Editing an antibody Fv against thioredoxin

The target is thioredoxin from a Xanthomonadales bacterium.

Target sequence (residues cited without a prefix): MSTTTVNTTADFTDFTRSGELVLIDFHASWCGPCKTLAPTVEQLAADFEGRVPVAKLDIEQVPEVAARYAIRSVPTLMLFREGKAVGSVIGVRSRPELKGWISGALAQAG

Starting Fv (heavy chain H: and light chain L:, each numbered sequentially): VH: EVQLQESGAELVRPGTSVKMSCKAAGYTYKWYFIGWVKQRPGHGLEWIGDIHISYGVTNYNEKFKGKATLTADTSSSTAYMQLSSLTSEDSALYYCARHYLSGYEGEAYWGQGTLVTVSA VL: DIVMTQSPASLSASVGETVTITCRASENIIFNLTWYQQKQGKSPQLLVYNAKDLAEGVPSRFSGSGSGTQFSLKINSLQPEDFGSYYCQHDSFSSSTFGTGTKLEIK

The predicted pose of the binder on its target:
Amino acid sequence: MSTTTVNTTADFTDFTRSGELVLIDFHASWCGPCKTLAPTVEQLAADFEGRVPVAKLDIEQVPEVAARYAIRSVPTLMLFREGKAVGSVIGVRSRPELKGWISGALAQAG
Amino acid sequence: EVQLQESGAELVRPGTSVKMSCKAAGYTYKWYFIGWVKQRPGHGLEWIGDIHISYGVTNYNEKFKGKATLTADTSSSTAYMQLSSLTSEDSALYYCARHYLSGYEGEAYWGQGTLVTVSA
Amino acid sequence: DIVMTQSPASLSASVGETVTITCRASENIIFNLTWYQQKQGKSPQLLVYNAKDLAEGVPSRFSGSGSGTQFSLKINSLQPEDFGSYYCQHDSFSSSTFGTGTKLEIK
């Protein structure tokens, strides 16, 4: 019960509708820092299970979505509310910092 | 190593347009945005906008909508910026810049700048 | 749009001194803050990203701090090559904003 994988534009559309607030980890296979962040993203998925769905999206697999949301660097964690981007974080950050960010956004969803 | 090569200085008249280029040399991977930044003496740095080199998706600072037009040629890895209806306020040094693809926030690679002088 | 305000706008300091430059965001930007150095006649160079992380090759005398709306860049034991202008920047997913800038001059 961890992250979902977004492999197509259709998957992205379905995923952003799977919760009021969702998180997507934009990454790439060649990205060392993305691998460093990955365990933290899995931990966040567990922390927010049932509240904030978490997915991973490879910018090379879904390039049109990554371009649309101006993913300039990886990793980028992006929050979506009702299908709209509402915030992002670039690079590696700690679980407490990211948990605080997501929790703050979740409190505003009500 | 990625290098951004900007076109040469331009001396132009008010009311005309100018088009400058930014070529990514020594780089084969085509996933990146080229950003454009204006610098006038005493005014610091102003972000104009950016363009995705492969998909042509653009983002503009509202202040520059109608002034700047960004285009790209994927095959030559070249981004272009056209400035229209030039005035003396457009006299500036114009940088192109690109984010580092992995791990960084911000513009890690910068061109040397294109000096535009609008002579009244 | 988010406004990034730096202070001071300029300062004079001597080699060996320690200086601190601040950047204030008009909204909470968490830790999405970048610092650049621009030496006279040169392109800007990345110094700090994610508020605290030094870019490759940047000397340890530079340090960034802060989160939310208040951020600082500290330069310990100034060297001759540190004089120039410093800019903070916040990127959002569709736009970007530079701070107002700080000019650091030799006394």
């Amino acid at each position: 019960m961890s992250t979902t994988t977004v492999n197509t534009t259709a998957d992205f559309t379905d995923f952003t509708r799977s919760g009021e607030l969702v998180l997507i980890d934009f990454h790439a296979s060649w990205c060392g820092p993305c691998k460093t962040l990955a365990p933290t993203v899995e931990q966040l998925a567990a922390d927010f299970e049932g509240r904030v769905p978490v997915a991973k999206l490879d910018i090379e697999q879904v390039p049109e979505v990554a371009a649309r949301y101006a993913i300039r660097s990886v990793p980028t964690l992006m929050l979506f509310r009702e299908g709209k981007a509402v915030g992002s974080v670039i690079g590696v950050r700690s679980r407490p910092e990211l948990k605080g960010w997501i929790s703050g956004a979740l409190a505003q969803a009500g | 190593e990625v290098q951004l090569q900007e076109s040469g200085a331009e001396l132009v008249r008010p009311g005309t347009s100018v088009k400058m280029s930014c070529k990514a040399a020594g780089y084969t991977y085509k996933w990146y945005f080229i950003g454009w930044v204006k610098q006038r003496p005493g005014h610091g740095l102003e972000w104009i906008g950016d363009i995705h080199i492969s998909y042509g998706v653009t983002n503009y600072n509202e202040k520059f909508k109608g002034k700047a037009t960004l285009t790209a040629d994927t095959s030559s890895s070249t981004a272009y910026m056209q400035l229209s209806s030039l005035t003396s306020e457009d006299s500036a040094l114009y940088y192109c810049a690109r984010h580092y693809l992995s791990g960084y926030e911000g513009e890690a690679y910068w061109g040397q700048g294109t000096l535009v002088t609008v002579s009244a | 749009d988010i406004v990034m305000t730096q202070s001071p706008a300029s300062l004079s300091a001597s080699v060996g001194e320690t200086v601190t430059i601040t950047c204030r965001a008009s909204e909470n930007i968490i830790f999405n803050l970048t610092w650049y150095q621009q030496k006279q006649g040169k392109s800007p160079q990345l110094l700090v990203y994610n508020a605290k992380d030094l870019a490759e090759g940047v000397p340890s005398r530079f340090s960034g701090s802060g989160s939310g709306t208040q951020f600082s860049l500290k330069i310990n034991s100034l060297q001759p090559e540190d004089f120039g202008s410093y800019y903070c920047q916040h990127d959002s997913f569709s736009s970007s904003t530079f701070g107002t800038g700080t000019k650091l001059e030799i006394k």

None of these binders has been made or assayed, and every structure and outcome is a computed prediction.

Trial 1. The modelled complex of the target and the binder bearing L:p.Phe31Trp + L:p.Ser94Ala is likely tighter than with the starting design. L:Trp31 keeps the phenylalanine's contacts with Val89 and Arg93, and its larger ring also reaches Glu97. L:Ala94 gives up a glancing contact with Arg72, while L:Asp91 gains a salt bridge to that arginine. Either edit may be responsible, and this design becomes the parent for further edits.

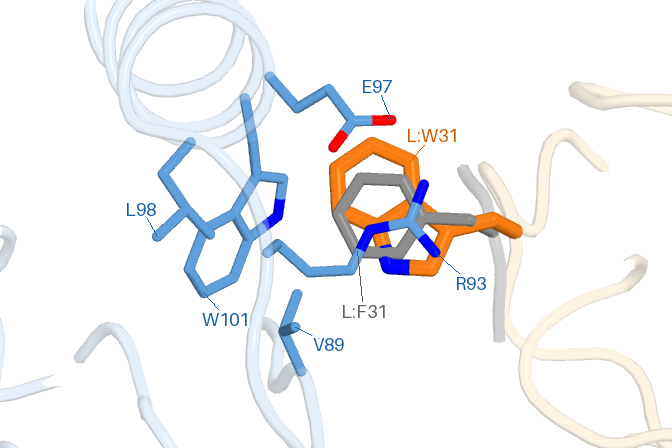
L:p.Phe31Trp beside Val89, Arg93 and Glu97, with the old side chain gray, the new one orange and target residues blue. The close-ups each come from a single predicted structure, whose polar contacts are dashed; the text follows the consensus of the predictions, so the two can differ.

Trial 2. Per the model, H:p.Trp31Ile + H:p.Val57Ile probably does not alter affinity for the target, so the parent stays. In CDR-H1, H:Trp31 lies against Ile59, Pro63, Ala66 and Ala67, whereas isoleucine makes no lasting contact. H:Ile57 meets Ala67 as valine does. New contacts, from H:Tyr32 to Glu60 and L:Trp31 to Leu98, may offset the lost packing.

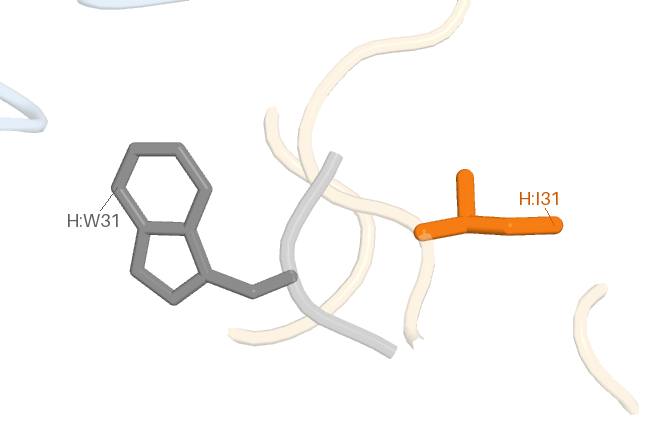
H:p.Trp31Ile, with the old binder overlaid on the new pose and no target residue near enough to draw.

Trial 3. Where H:p.Tyr29Thr + L:p.Asn50Thr is made, predicted affinity is preserved, and the parent is kept. H:Tyr29 rests on Trp30 and hydrogen-bonds to Glu60, while threonine only grazes Glu60. In CDR-L2, L:Thr50 makes a backbone hydrogen bond to Arg93, which the asparagine only brushes. The tyrosine appears dispensable, unless this bond compensates for it.

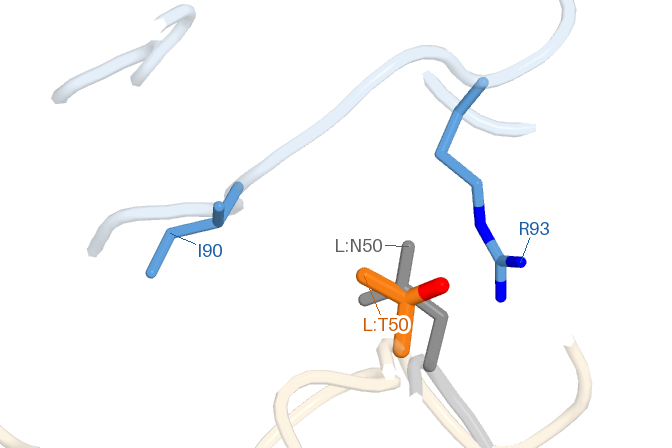
L:p.Asn50Thr with Ile90 and Arg93.

Trial 4. Under H:p.Tyr29Thr + H:p.Phe33Met + H:p.Leu101Phe, predicted affinity goes down, and the edits are dropped. H:Thr29 still bonds to Glu60 but leaves Trp30, and H:Met33 keeps Ala70 and Arg72 but loses Ala67 and Ile71. In CDR-H3, H:Phe101 lies against Ser73 instead of Trp30, and both it and H:Gly103 lose their backbone pairing with Val74. The bulky ring may displace the loop, though thinner packing at H:33 could also matter.

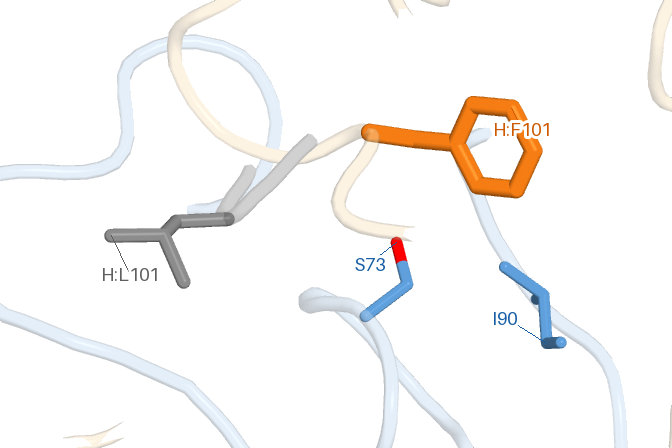
H:p.Leu101Phe with Ser73 and Ile90, the old binder overlaid on the new pose.

Trial 5. With H:p.Ser102Tyr + L:p.Asn50Asp + L:p.Ala94Gln, the modelled complex is likely looser than with the parent, which is retained. H:Tyr102 trades the serine's contact with Cys31 for one with Trp30. L:Asp50 forms no salt bridge to nearby Arg93, and L:Gln94 merely skims the target. Loss of the H:Tyr100 bond to Ser73 and the L:Asp91 bridge to Arg72 may explain the decline.

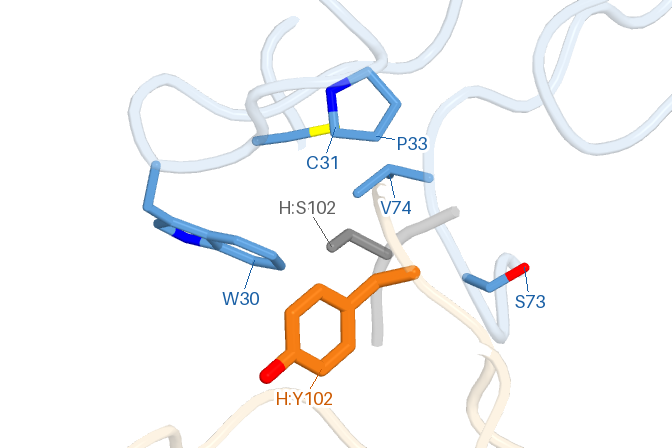
H:p.Ser102Tyr with Trp30, Cys31, Pro33, Ser73 and Val74.

Trial 6. Per the model, H:p.Asn59Asp + H:p.Glu105Ile + L:p.Asn50Glu probably lowers affinity, so the parent stands. H:Asp59 gains a salt bridge to Arg72, H:Ile105 loses the glutamate's contact with Ile90, and L:Glu50 settles against Ile90 with a backbone bond to Arg93. These changes are mostly gains and do not explain the result.

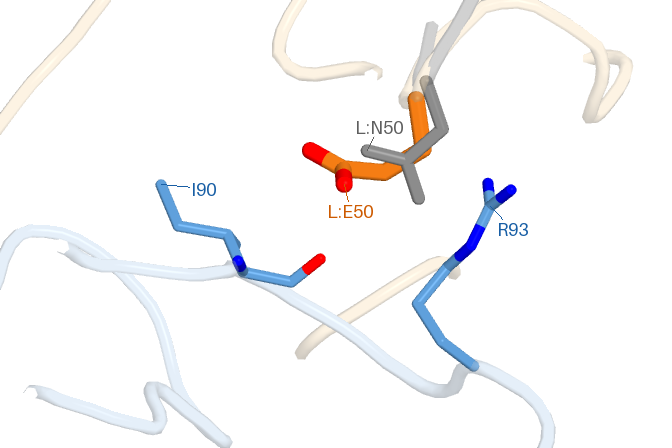
L:p.Asn50Glu with Ile90 and Arg93.

Trial 7. Where H:p.Tyr55Asn + H:p.Leu101Phe + L:p.Phe93Tyr is made, predicted affinity slips, and the edits are discarded. In CDR-L3, L:Tyr93 keeps Met78 and Ala85 and adds a hydrogen bond to the Ala85 backbone. In CDR-H2, however, the small H:Asn55 gives up packing against Pro63 and Ala67. H:Phe101 again leaves Trp30 and the Val74 pairing again disappears, strengthening the suspicion that this ring fits poorly.

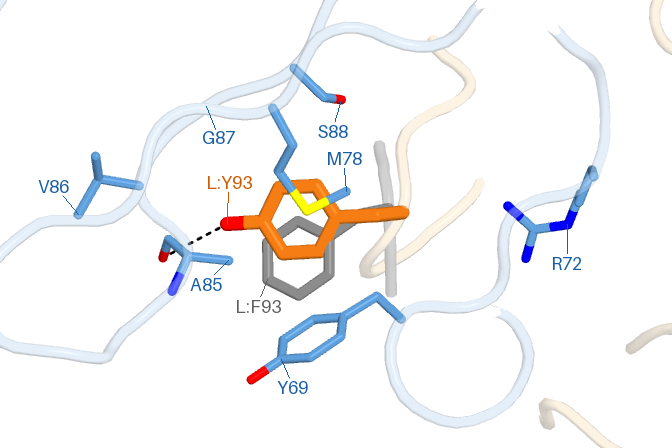
L:p.Phe93Tyr with Met78, Ala85, Val86 and Gly87.

Trial 8. Under H:p.Trp31Tyr + L:p.Ile30Leu + L:p.Lys52Asp, predicted affinity goes up, and the design becomes the parent. L:Lys52 holds a positive charge close to Arg93, and aspartate turns that repulsion into a salt bridge. H:Tyr31 retains only Pro63, while L:Leu30 meets Trp101 as isoleucine does. Elsewhere, L:Asn32 gains a bond to the Ile90 backbone. The charge reversal is the most plausible cause, although it is not tested alone.

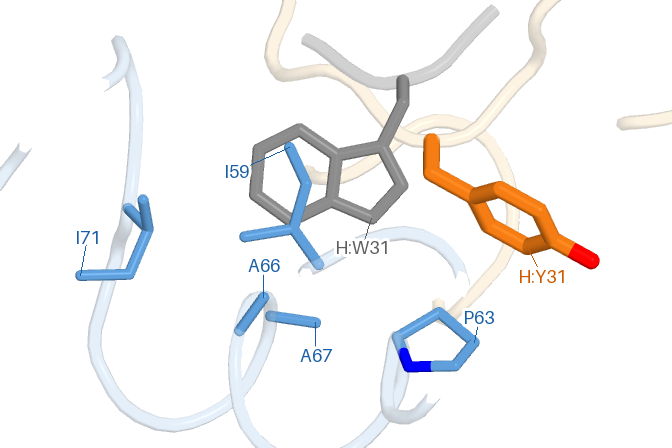
H:p.Trp31Tyr with Ile59, Pro63, Ala66, Ala67 and Ile71.

Trial 9. The modelled complex of the target and the binder bearing H:p.Tyr104Glu + H:p.Glu105Ser + H:p.Glu107Phe is likely tighter than with the parent, and all three edits are carried forward. H:Tyr104 hardly reaches Pro33, whereas H:Glu104 makes a backbone bond to Ser73. H:Ser105 grazes Ile90, and H:107 stays clear of the target. H:Tyr100 and H:Leu101 regain bonds to Ser73, and H:Ser102 meets Pro33, suggesting that the edits act indirectly by reseating CDR-H3.

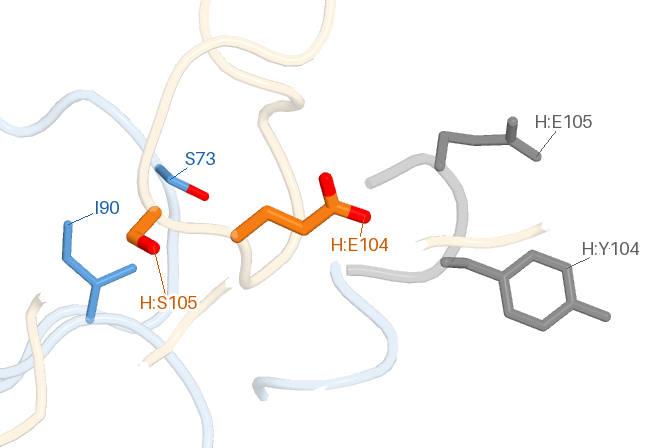
H:p.Tyr104Glu + H:p.Glu105Ser with Ser73 and Ile90, the old binder overlaid on the new pose.

Trial 10. Per the model, H:p.Glu104Val + L:p.Ser92Asp probably leaves affinity unchanged, and the parent stays. H:104 still bonds to Ser73 and L:92 to Arg72. Both are backbone bonds, which may explain why the side chains matter little.

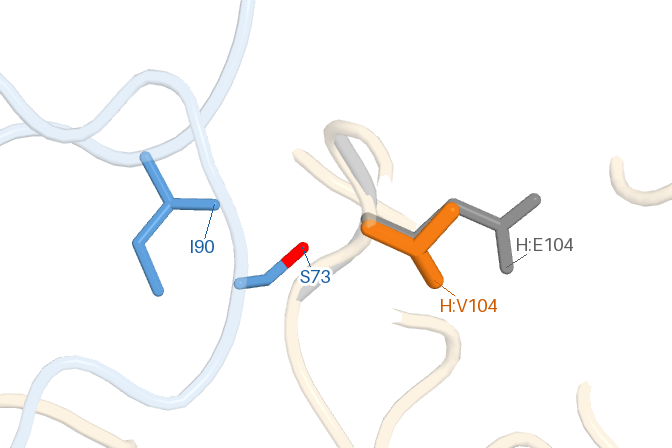
H:p.Glu104Val with Ser73 and Ile90.

Trial 11. Where H:p.Leu101Met + H:p.Glu104Trp is made, predicted affinity is preserved, and neither edit is adopted. Flexible methionine reproduces the leucine's contacts with Trp30, Ser73 and Val74, as phenylalanine does not. Even tryptophan at H:104 keeps the backbone bond to Ser73.

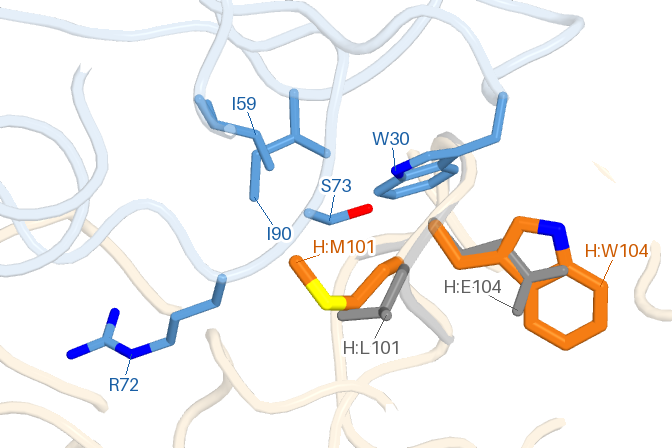
H:p.Leu101Met + H:p.Glu104Trp with Trp30, Ser73 and Ile90.

Trial 12. Under H:p.Tyr31Phe + H:p.Tyr100Arg, predicted affinity holds steady, and the parent is kept. H:Phe31 rests on Pro63 as tyrosine does, so the hydroxyl seems unnecessary. H:Arg100 maintains the backbone bond to Ser73 despite its new charge.

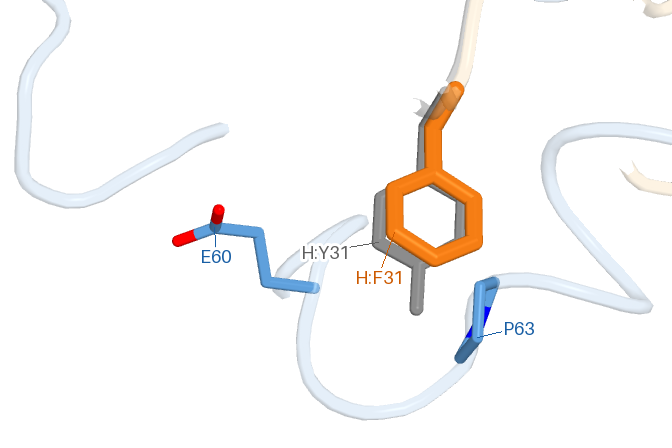
H:p.Tyr31Phe with Glu60 and Pro63.

Trial 13. With H:p.Tyr100Trp + H:p.Leu101Gly, the modelled complex is likely no different in strength from that of the parent, which remains in place. Both positions lose their bonds to Ser73, and glycine has no side chain to lay against Trp30. It still pairs with Val74, however, which suggests that this backbone link matters more than the leucine's packing.

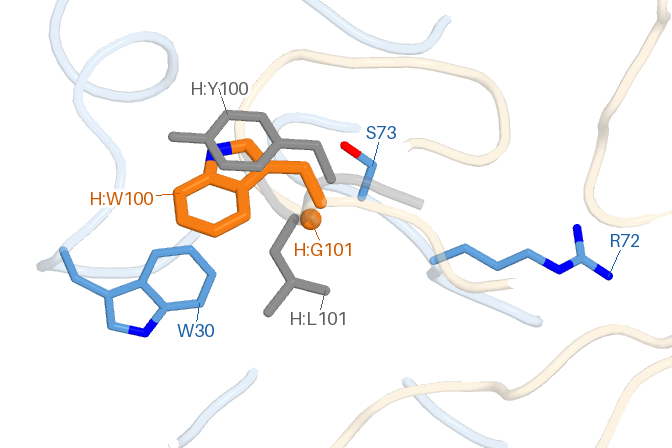
H:p.Tyr100Trp + H:p.Leu101Gly with Trp30, Arg72 and Ser73.

Trial 14. Per the model, H:p.Tyr55His + L:p.Ser92Leu probably does not alter affinity, so the parent stands. The histidine ring covers the same helical patch as tyrosine: Pro63, Glu64 and Ala67. L:Leu92 loses the backbone bond to Arg72, but neighbouring L:Phe93 supplies one instead.

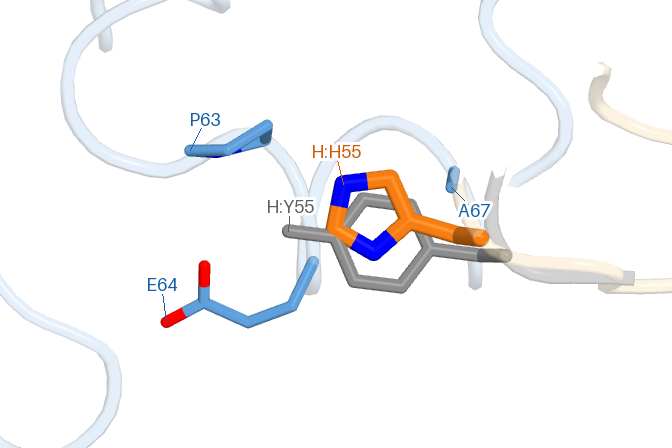
H:p.Tyr55His with Pro63, Glu64 and Ala67.

Trial 15. Where H:p.Gly103Ser + L:p.Leu30Val is made, predicted affinity is maintained, and the edits are set aside. H:Ser103 exchanges a bond to Ser73 for contact with Pro33 while staying paired with Val74. The shorter L:Val30 loses Val89 but still reaches Trp101.

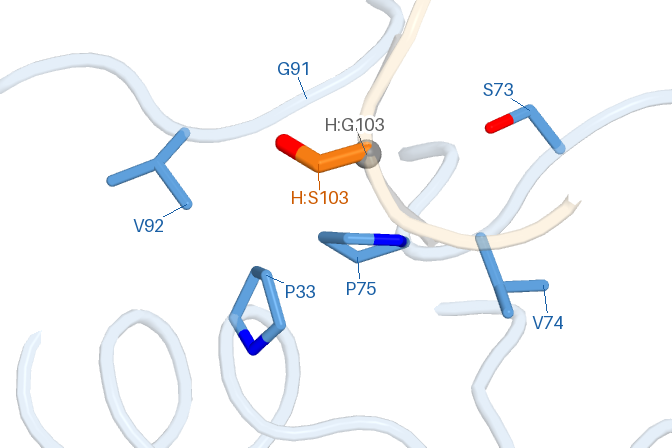
H:p.Gly103Ser with Pro33, Ser73 and Val74.

Trial 16. Under H:p.Tyr31Arg + L:p.Ser92Gly, predicted affinity holds steady, and the parent stays. H:Arg31 keeps Pro63 and adds a salt bridge to Glu60, while L:Gly92 preserves the backbone bond to Arg72. The bridge may be offset by the cost of desolvating its charges, or by H:Phe33 losing Ile71.

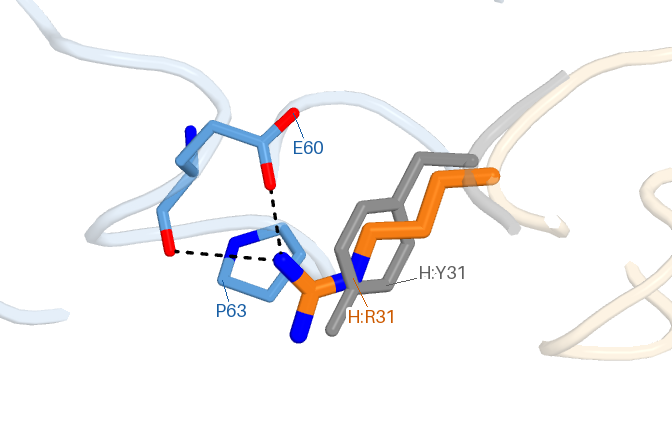
H:p.Tyr31Arg with Glu60 and Pro63.

Trial 17. The modelled complex of the target and the binder bearing H:p.Tyr100Val + H:p.Ser102Ala + L:p.Asn50Tyr is likely looser than with the parent, which is retained. L:Tyr50 adds packing against Ile90 and Gly91, and H:Ala102 shifts from Pro33 to Trp30 and Cys31. Meanwhile H:100, H:101 and H:103 lose their bonds to Ser73, and H:Gly103 unpairs from Val74. The added packing apparently cannot make up for this.

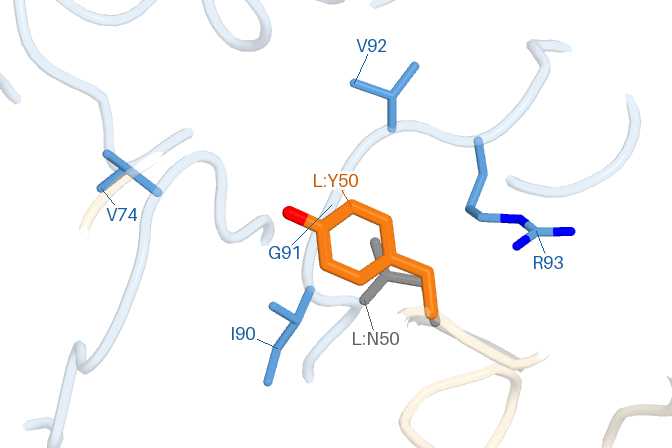
L:p.Asn50Tyr with Ile90, Gly91 and Arg93.

The best design is that of trial 9, which also carries the edits of trials 1 and 8 and is predicted to bind far better than the starting Fv.

Final sequence: VH: EVQLQESGAELVRPGTSVKMSCKAAGYTYKYYFIGWVKQRPGHGLEWIGDIHISYGVTNYNEKFKGKATLTADTSSSTAYMQLSSLTSEDSALYYCARHYLSGESGFAYWGQGTLVTVSA VL: DIVMTQSPASLSASVGETVTITCRASENILWNLTWYQQKQGKSPQLLVYNADDLAEGVPSRFSGSGSGTQFSLKINSLQPEDFGSYYCQHDSFASSTFGTGTKLEIK

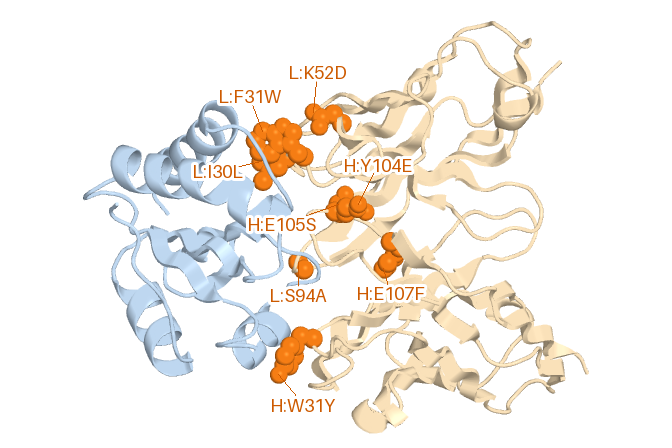
The final complex, with the target pale blue, the binder pale orange and side chains that differ from the start as orange spheres.

The predictions favor a CDR-H3 whose backbone lies along Ser73 and Val74, with H:101 and H:103 paired to Val74. Every trial that breaks the H:103 pairing fares worse. Leucine, methionine or glycine serves at H:101, glycine or serine at H:103, and very different side chains at H:104. Around this loop, the favored designs place H:Phe33 against Ala70 and Arg72, H:Asp50 in a salt bridge with Arg72, and a ring at H:55 over Pro63 and Ala67, while H:31 is permissive.

On the light chain, they favor an aliphatic residue at L:30 against Trp101, tryptophan at L:31 across Val89, Arg93 and Glu97, aspartate at L:52 facing Arg93, and phenylalanine at L:93 over Met78 and Ala85. They argue against lysine at L:52, phenylalanine at H:101, tyrosine or alanine at H:102, and acids or tyrosine at L:50, although each of these is judged only alongside other edits. An added salt bridge or packing contact does not ensure higher predicted affinity, especially when the CDR-H3 backbone loses its hold on Val74.